Fitting a helical minibinder to a bacterial polyketide cyclase family protein

The site posed two chemical problems at once. One part was greasy, built from tryptophans, phenylalanines and leucines, while the adjoining stretch of helix carried positively charged arginines and lysine. A binder had to cover the first and also accommodate the second. The target was a bacterial protein of the polyketide cyclase / dehydrase and lipid transport family, and the binder was an 88-residue minibinder that met it with two helices. No assay was run: the structures and the outcomes all came from computation.

Target sequence: MRVDVSTKLECTAAKAWNEVQKSSLLLRVIWPLAKIVPVDGAGFPERWREGLTVQCKCFVFGFIPIGIRAIHFERIDQQDYEINTREHDPLVRRWDHQVSVRPLGESRSIYRDTIDIDAKSLTLLVWAWANWFYRHRQRRWRTLAKTL

Starting binder sequence: QKKKKYDEYDEYDEYKEEVKETKKQAKEFMKAIEKYFKKNAREDGTSPAVTKFALAFFKKIFDKFVKRYIEILKEEFEQVLKEKKKKK

In silico complex, binder last:
């Protein structure tokens, strides 16, 4: 199943692209619907890098431990402003996520999330979660973008 | 020709719409959970009483989370208004 959601950001595409490459942005936009804790004691890198795989303990709704989620940064395209990840955890077999950022005139941008989900018998439930989760992330992103 | 997107009325309307949408999404998610629990109970032979208890327990905790999430939406809206006042 697929989620495809977009929003306008009140910042330039270059500013949005710079921020979306930071691990701190991810942590800020997922709270409080989800929490991730890096498995490696050194923490998350400051910026995501192409080819990197991170593992994290994942919690949803503040009380549901999902287990260890692996996030692989398959592609980070500095020309097209795209990030492709391949992710999985004990409940979700396949979660393929693309972020894209495009200019909207000189001062704004369009931010898009697309997610392809396979969780076997849980796919519909995970898809419903993902629709809420990405609307939530984009709402928090819109607020942060106004400060850039 | 300027659009005034930071009008105080626009912020309040956005907040109200987010609360309404959150309630809709929470309701839709809870429906999906009910379908999943009932499907598994039929396939596994779990009693209807056990299934009903498990759903009631999950719903109780889930409803507390939704309430807190909506409180956070309100707190964030109030912070936006506070920041706009500082720009006099």
């Amino acid at each position: 199943m697929r989620v495809d959601v977009s929003t306008k950001l009140e910042c330039t595409a270059a500013k949005a692209w710079n921020e979306v490459q930071k691990s701190s942005l991810l942590l800020r936009v997922i709270w409080p619907l989800a929490k991730i804790v890096p498995v490696d004691g050194a923490g998350f890198p400051e910026r995501w890098r192409e080819g990197l795989t991170v593992q994290c303990k994942c919690f949803v709704f503040g009380f549901i431990p999902i287990g260890i989620r692996a996030i692989h940064f398959e592609r980070i395209d500095q020309q097209d402003y795209e990030i492709n990840t391949r992710e999985h955890d004990p409940l979700v077999r396949r979660w393929d996520h693309q972020v894209s950022v495009r200019p909207l005139g000189e001062s704004r941008s369009i931010y898009r999330d697309t997610i392809d989900i396979d969780a076997k018998s849980l796919t519909l439930l995970v898809w419903a979660w993902a629709n809420w989760f990405y609307r939530h992330r984009q709402r928090r992103w819109r607020t942060l973008a106004k400060t850039l | 020709q300027k659009k005034k997107k930071y009008d105080e009325y626009d912020e309040y309307d956005e907040y109200k719409e987010e609360v309404k949408e959150t309630k809709k999404q929470a309701k839709e998610f809870m429906k999906a959970i009910e379908k999943y629990f009932k499907k598994n109970a039929r396939e596994d032979g779990t009693s209807p009483a056990v299934t009903k208890f498990a759903l009631a327990f999950f719903k109780k905790i889930f409803d507390k989370f939704v309430k807190r999430y909506i409180e956070i939406l309100k707190e964030e809206f109030e912070q936006v208004l506070k920041e706009k006042k500082k720009k006099k």

Each variant was made from, and compared with, the best design so far, which I call the reference. Replacements always refer to the binder.

Changing phenylalanine 65 to isoleucine was predicted to weaken binding greatly. From the binder's second helix, Phe65 had rested against the target's Leu33 and Phe61. The variant could not be placed reliably, so its contacts were unknown. Isoleucine is still hydrophobic, but it branches close to the backbone, a shape that may have suited this spot poorly.

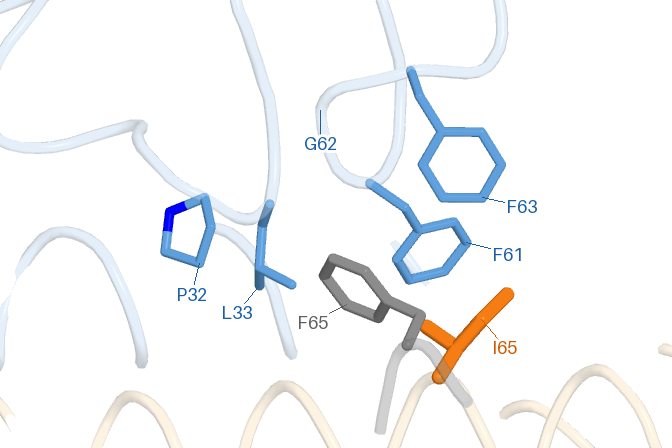
Phenylalanine 65 to isoleucine near target Leu33 and Phe61, with the old side chain gray, the new one orange and target residues blue. Here and below, any dashes link polar atoms that lie close in one sampled model; the text counts only contacts that most of the models share.

A variant combining alanine 26 to tyrosine, phenylalanine 58 to tryptophan and phenylalanine 65 to methionine was predicted to bind far worse. Binder Ala26 had lain against target Trp132, and binder Phe58 against target Phe63 and Ile64. Larger rings may have crowded these places, but with no trustworthy model of the complex, no single replacement could be blamed.

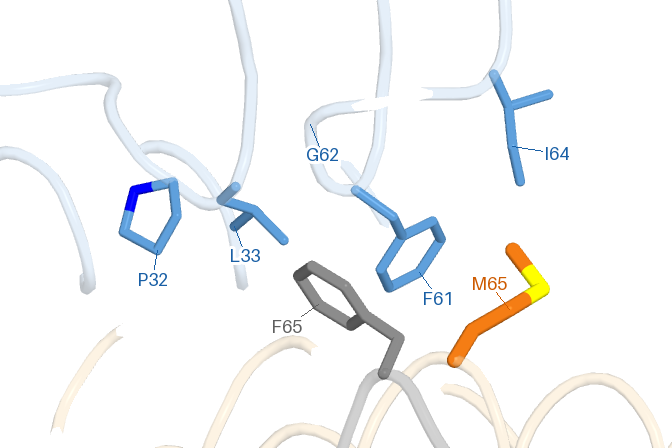
Phenylalanine 65 to methionine, with target Leu33, Phe61 and Ile64.

Tyrosine 69 to lysine was computed to be strongly unfavorable. The binder's tyrosine had touched target Pro32, Leu33, Trp132 and His136, and hydrogen-bonded to that histidine. No dependable binding mode emerged for the variant. Lysine probably failed to fill the ring's place, and it would have brought positive charge toward an already basic surface.

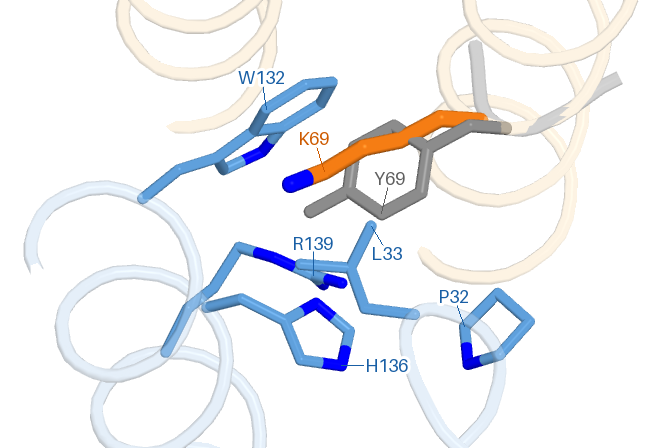
Tyrosine 69 to lysine, laid onto the earlier design's pose, near target Pro32, Leu33, Trp132 and His136.

Tyrosine 36 to tryptophan left predicted binding about the same. Either ring, projecting from the binder's first helix, lay against target Leu122. The extra bulk apparently had room but found nothing new to cover, and the starting design remained the reference.

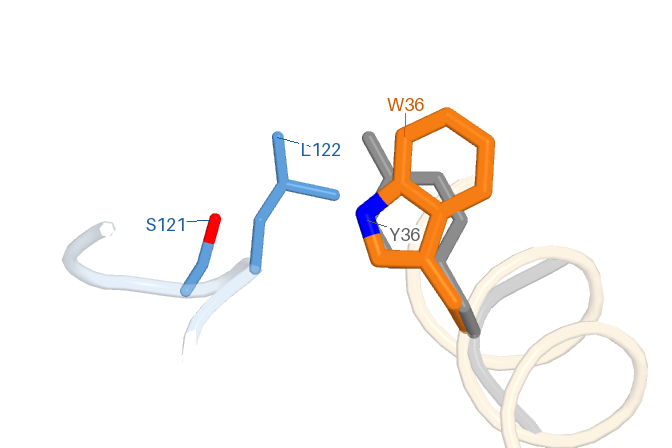
Tyrosine 36 to tryptophan beside target Ser121 and Leu122.

With isoleucine 72 changed to tyrosine, the binder was predicted to bind worse. The new ring kept the contacts with target Trp31 and Pro32 and also reached Arg140, forming a hydrogen bond. Elsewhere, binder Phe58 lost touch with target Phe63. The larger, polar side chain may have shifted the fit, a reminder that a new hydrogen bond need not be a net gain.

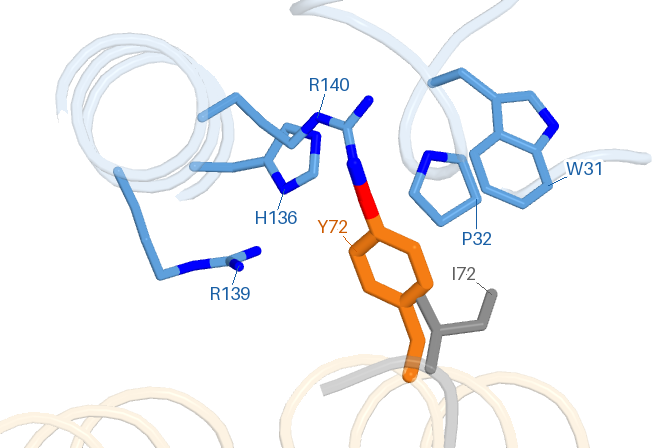
Isoleucine 72 to tyrosine, with target Trp31, Pro32 and Arg140.

Together, glutamate 18 to tryptophan, phenylalanine 62 to glycine and leucine 73 to glutamine were predicted to be very harmful. Binder Glu18 had formed a salt bridge with target Arg142, binder Phe62 had covered target Phe61 and Trp132, and binder Leu73 had leaned on target Arg139. The variant had no reliable placement. Losing charge pairing, losing packing or putting flexible glycine in a helix could each have contributed.

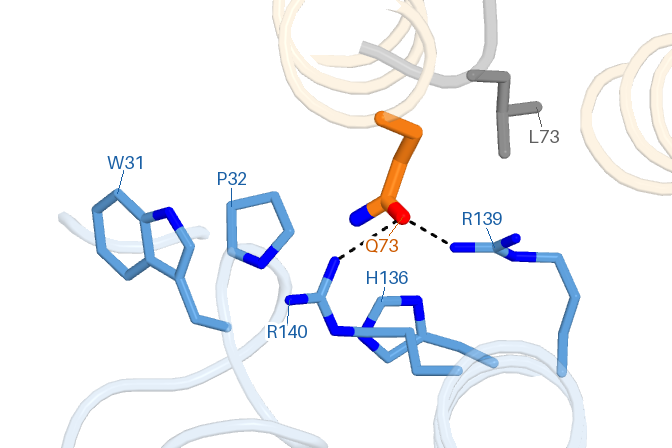
Leucine 73 to glutamine near target His136, Arg139 and Arg140.

Phenylalanine 62 to tryptophan, on its own, was predicted to weaken binding sharply. The position of this binder on the target was again uncertain. Since the original ring had met both Phe61 and Trp132 of the target, I suspect that the space there was too tight for an indole.

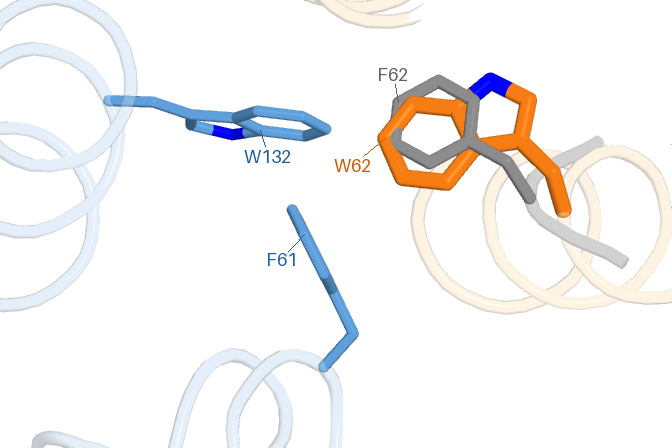
Phenylalanine 62 to tryptophan, with target Phe61 and Trp132.

Glutamate 28 to leucine was predicted to strengthen binding, and this variant became the reference. Neither side chain touched the target consistently, so direct contacts did not explain the result. Elsewhere, binder Glu14 gained a salt bridge with target Lys146, and binder Phe29 reached target Trp132. Leucine may have acted indirectly, by steadying the first helix.

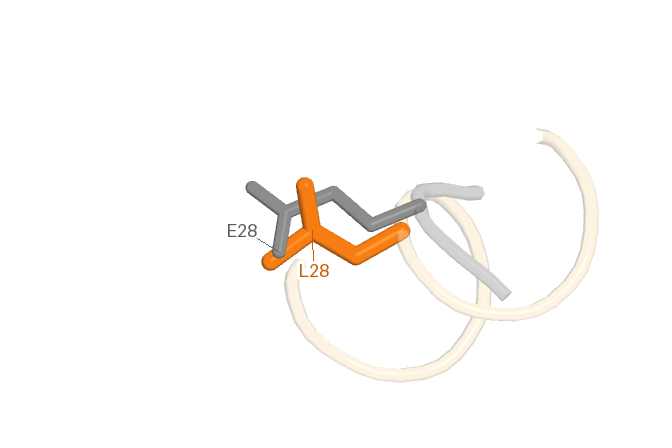
Glutamate 28 to leucine, with no target residue close enough to be drawn.

The combination of glutamate 11 to aspartate, glutamate 14 to glutamine and glutamate 21 to arginine was computed to be unfavorable. Binder Glu11 and Glu14 had both paired with target Lys146, and neither the shorter acid nor the neutral amide held on. The binder's new Arg21 sat near target Arg135, a like charge. All three plausibly worsened the electrostatic match, though their shares could not be separated.

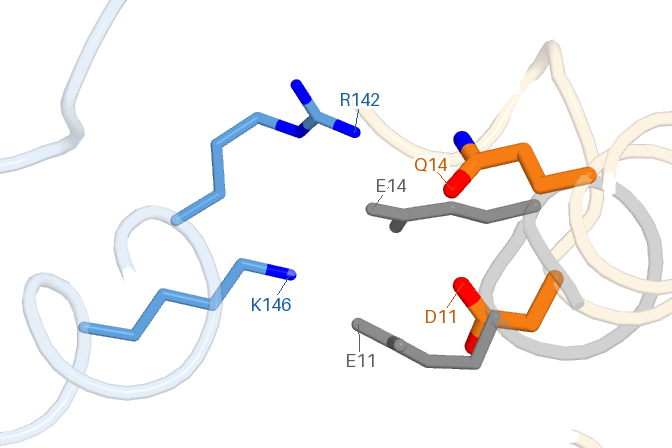
Glutamate 14 to glutamine and glutamate 11 to aspartate, with target Arg142 and Lys146.

Glutamate 11 to leucine, leucine 73 to phenylalanine and glutamate 76 to asparagine gave a variant predicted to bind much worse. Binder Phe73 still lay against target Arg139. However, the salt bridges from binder position 11 to target Lys146, and from position 76 to target Arg139 and Arg140, gave way to glancing contact at most. Removing the acids seemed the likeliest cause.

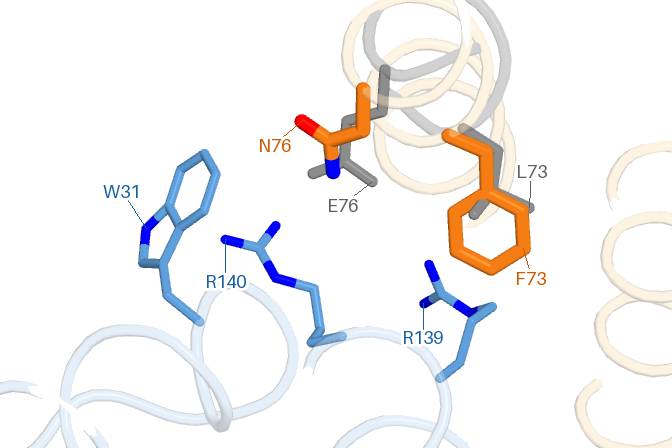
Glutamate 76 to asparagine and leucine 73 to phenylalanine, with target Trp31, Arg139 and Arg140.

A large loss of binding was predicted for tyrosine 36 to phenylalanine combined with isoleucine 61 to threonine and phenylalanine 62 to valine. Binder position 36 kept target Leu122 but lost Leu125, position 61 left target Phe63, and position 62 kept target Phe61 but no longer reached Trp132. The smaller side chains probably left the hydrophobic patch poorly covered, although none was tested alone.

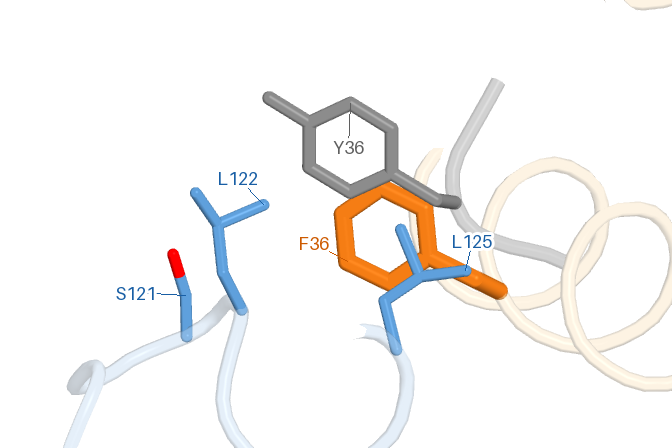
Tyrosine 36 to phenylalanine beside target Ser121, Leu122 and Leu125.

Glutamate 18 to aspartate was predicted to be helpful and was carried forward with Leu28 in the new reference. The shorter acid still touched target Arg139 and paired with Arg142. The gains appeared nearby: binder Glu14 paired with target Arg142, binder Glu21 with target Arg135, and binder Gln25 hydrogen-bonded to the backbone of target Trp132. Removing one methylene may have let the first helix settle better along the basic surface.

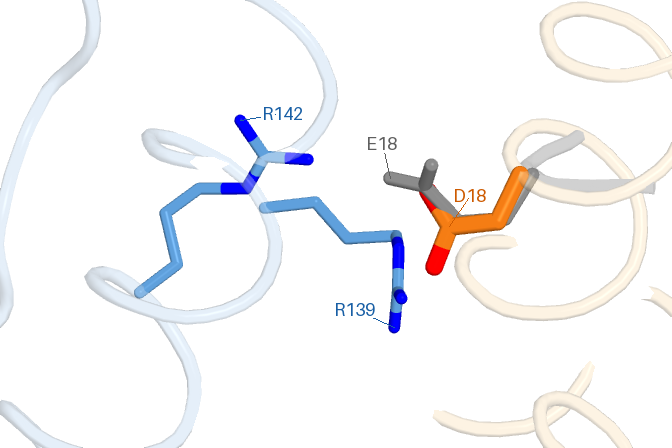
Glutamate 18 to aspartate, with target Arg139 and Arg142.

Phenylalanine 29 to asparagine was predicted to be harmless, with no gain to keep. The binder's ring had touched target Phe61, Leu125, Ala128 and Trp129. Asparagine packed against Phe61, Ala128 and Trp132 of the target and hydrogen-bonded to the backbone of its Ala128 and Trp129. Those bonds perhaps compensated for the lost hydrophobic surface.

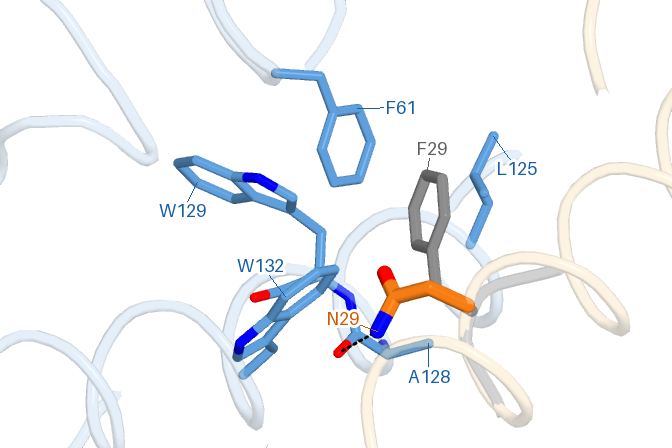
Phenylalanine 29 to asparagine among target Phe61, Leu125, Ala128, Trp129 and Trp132.

Tyrosine 36 to methionine was computed to be neutral, and the reference stood. Methionine covered target Leu122 and Leu125 just as tyrosine had. Taken with the tryptophan result, this suggested that the position accepted sizeable hydrophobic side chains of quite different shapes.

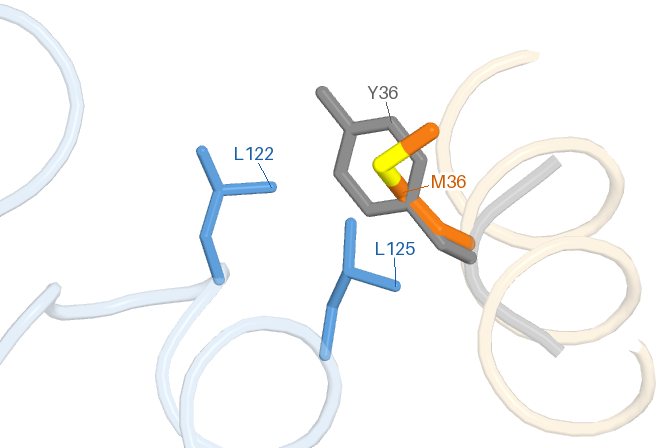
Tyrosine 36 to methionine against target Leu122 and Leu125.

Glutamine 25 to glutamate, phenylalanine 62 to leucine and phenylalanine 65 to leucine together made little difference to predicted binding, and were not kept. Binder Glu25 traded the backbone hydrogen bond for a salt bridge with target Arg139. Binder Leu62 retained only target Trp132, and binder Leu65 only target Phe61. Better charge pairing may have offset thinner packing, but in this setting neither position strictly needed a ring.

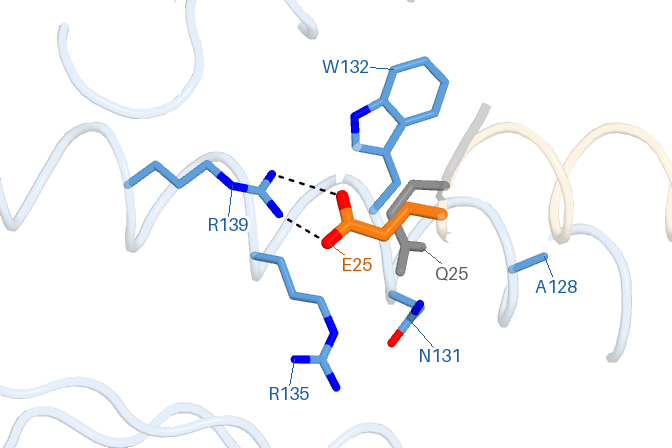
Glutamine 25 to glutamate, with target Trp132, Arg135 and Arg139.

When glutamine 25 to glutamate was joined by isoleucine 72 to phenylalanine and glutamate 83 to tyrosine, the variant was predicted to bind better, and it became the reference. Binder Glu25 again paired with target Arg139. Binder Phe72 kept target Trp31 and Pro32 and added Arg140, much as tyrosine had, but without a hydroxyl to accommodate. Binder Tyr83 reached target Thr147, where glutamate had made no lasting contact. The gain belonged to the set, since none of these replacements was isolated.

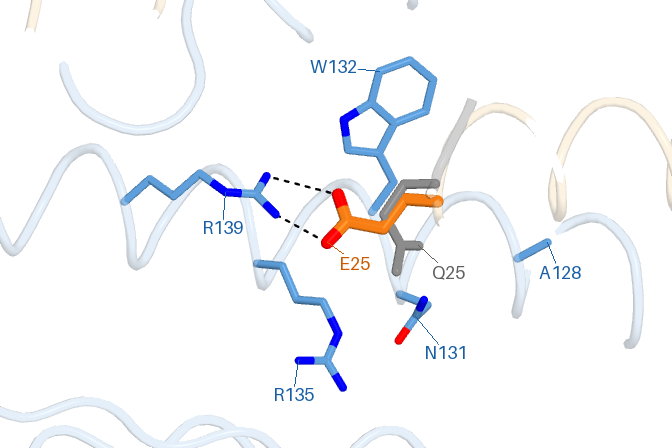
Glutamine 25 to glutamate near target Asn131, Trp132, Arg135 and Arg139.

Predicted binding was essentially unchanged by tyrosine 6 to arginine, glutamate 21 to aspartate and phenylalanine 62 to leucine, so the reference stayed. Binder position 6 made no consistent contact either way, and both acids at position 21 only grazed target Arg139. Binder Leu62 reached both Phe61 and Trp132 of the target, again suggesting that leucine could stand in for the ring.

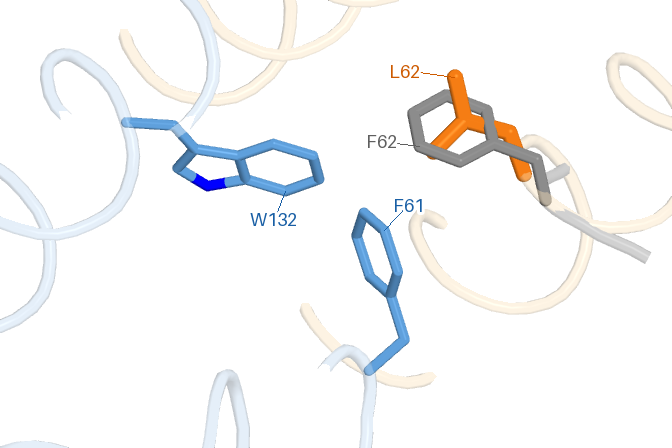
Phenylalanine 62 to leucine, with target Phe61 and Trp132.

The best design overall therefore carried Asp18, Glu25, Leu28, Phe72 and Tyr83. It was predicted to bind far better than the starting design, with a confidently modelled interface in which binder Leu28 now touched target Trp127.

Final binder sequence: QKKKKYDEYDEYDEYKEDVKETKKEAKLFMKAIEKYFKKNAREDGTSPAVTKFALAFFKKIFDKFVKRYIEFLKEEFEQVLKYKKKKK

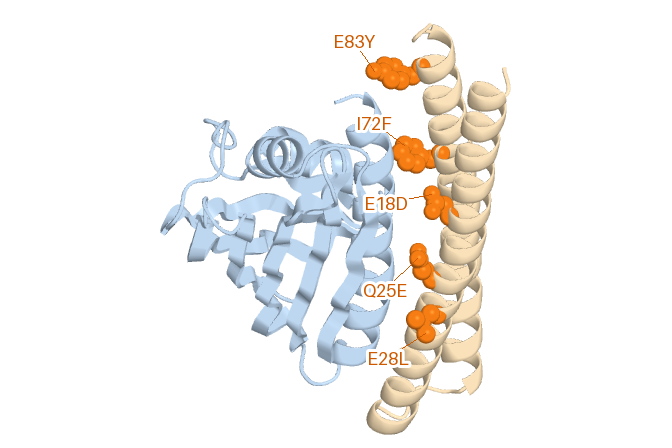
The whole final complex, with the target pale blue, the binder pale orange and side chains that differ from the start as orange spheres.

For the target's hydrophobic patch around Leu33, Phe61, Trp132 and His136, the predictions favored well-fitted side chains at binder positions 62, 65 and 69. That meant phenylalanine or leucine at 62, phenylalanine or possibly leucine at 65, and tyrosine at 69. They disfavored tryptophan at 62, isoleucine at 65 and lysine at 69, and argued less directly against very small residues at 62. Positions 29 and 36 were more forgiving, and leucine was preferred to glutamate at 28.

For the target's basic stretch from Arg135 to Lys146, the predictions favored binder acids, with glutamate at 11, 14, 25 and 76 and aspartate at 18, although only the last was tested alone. Phenylalanine at 72 and tyrosine at 83 were favored as part of a set, whereas tyrosine at 72 was not. The predictions argued against stripping away the acids or setting a positive charge opposite the target's arginines.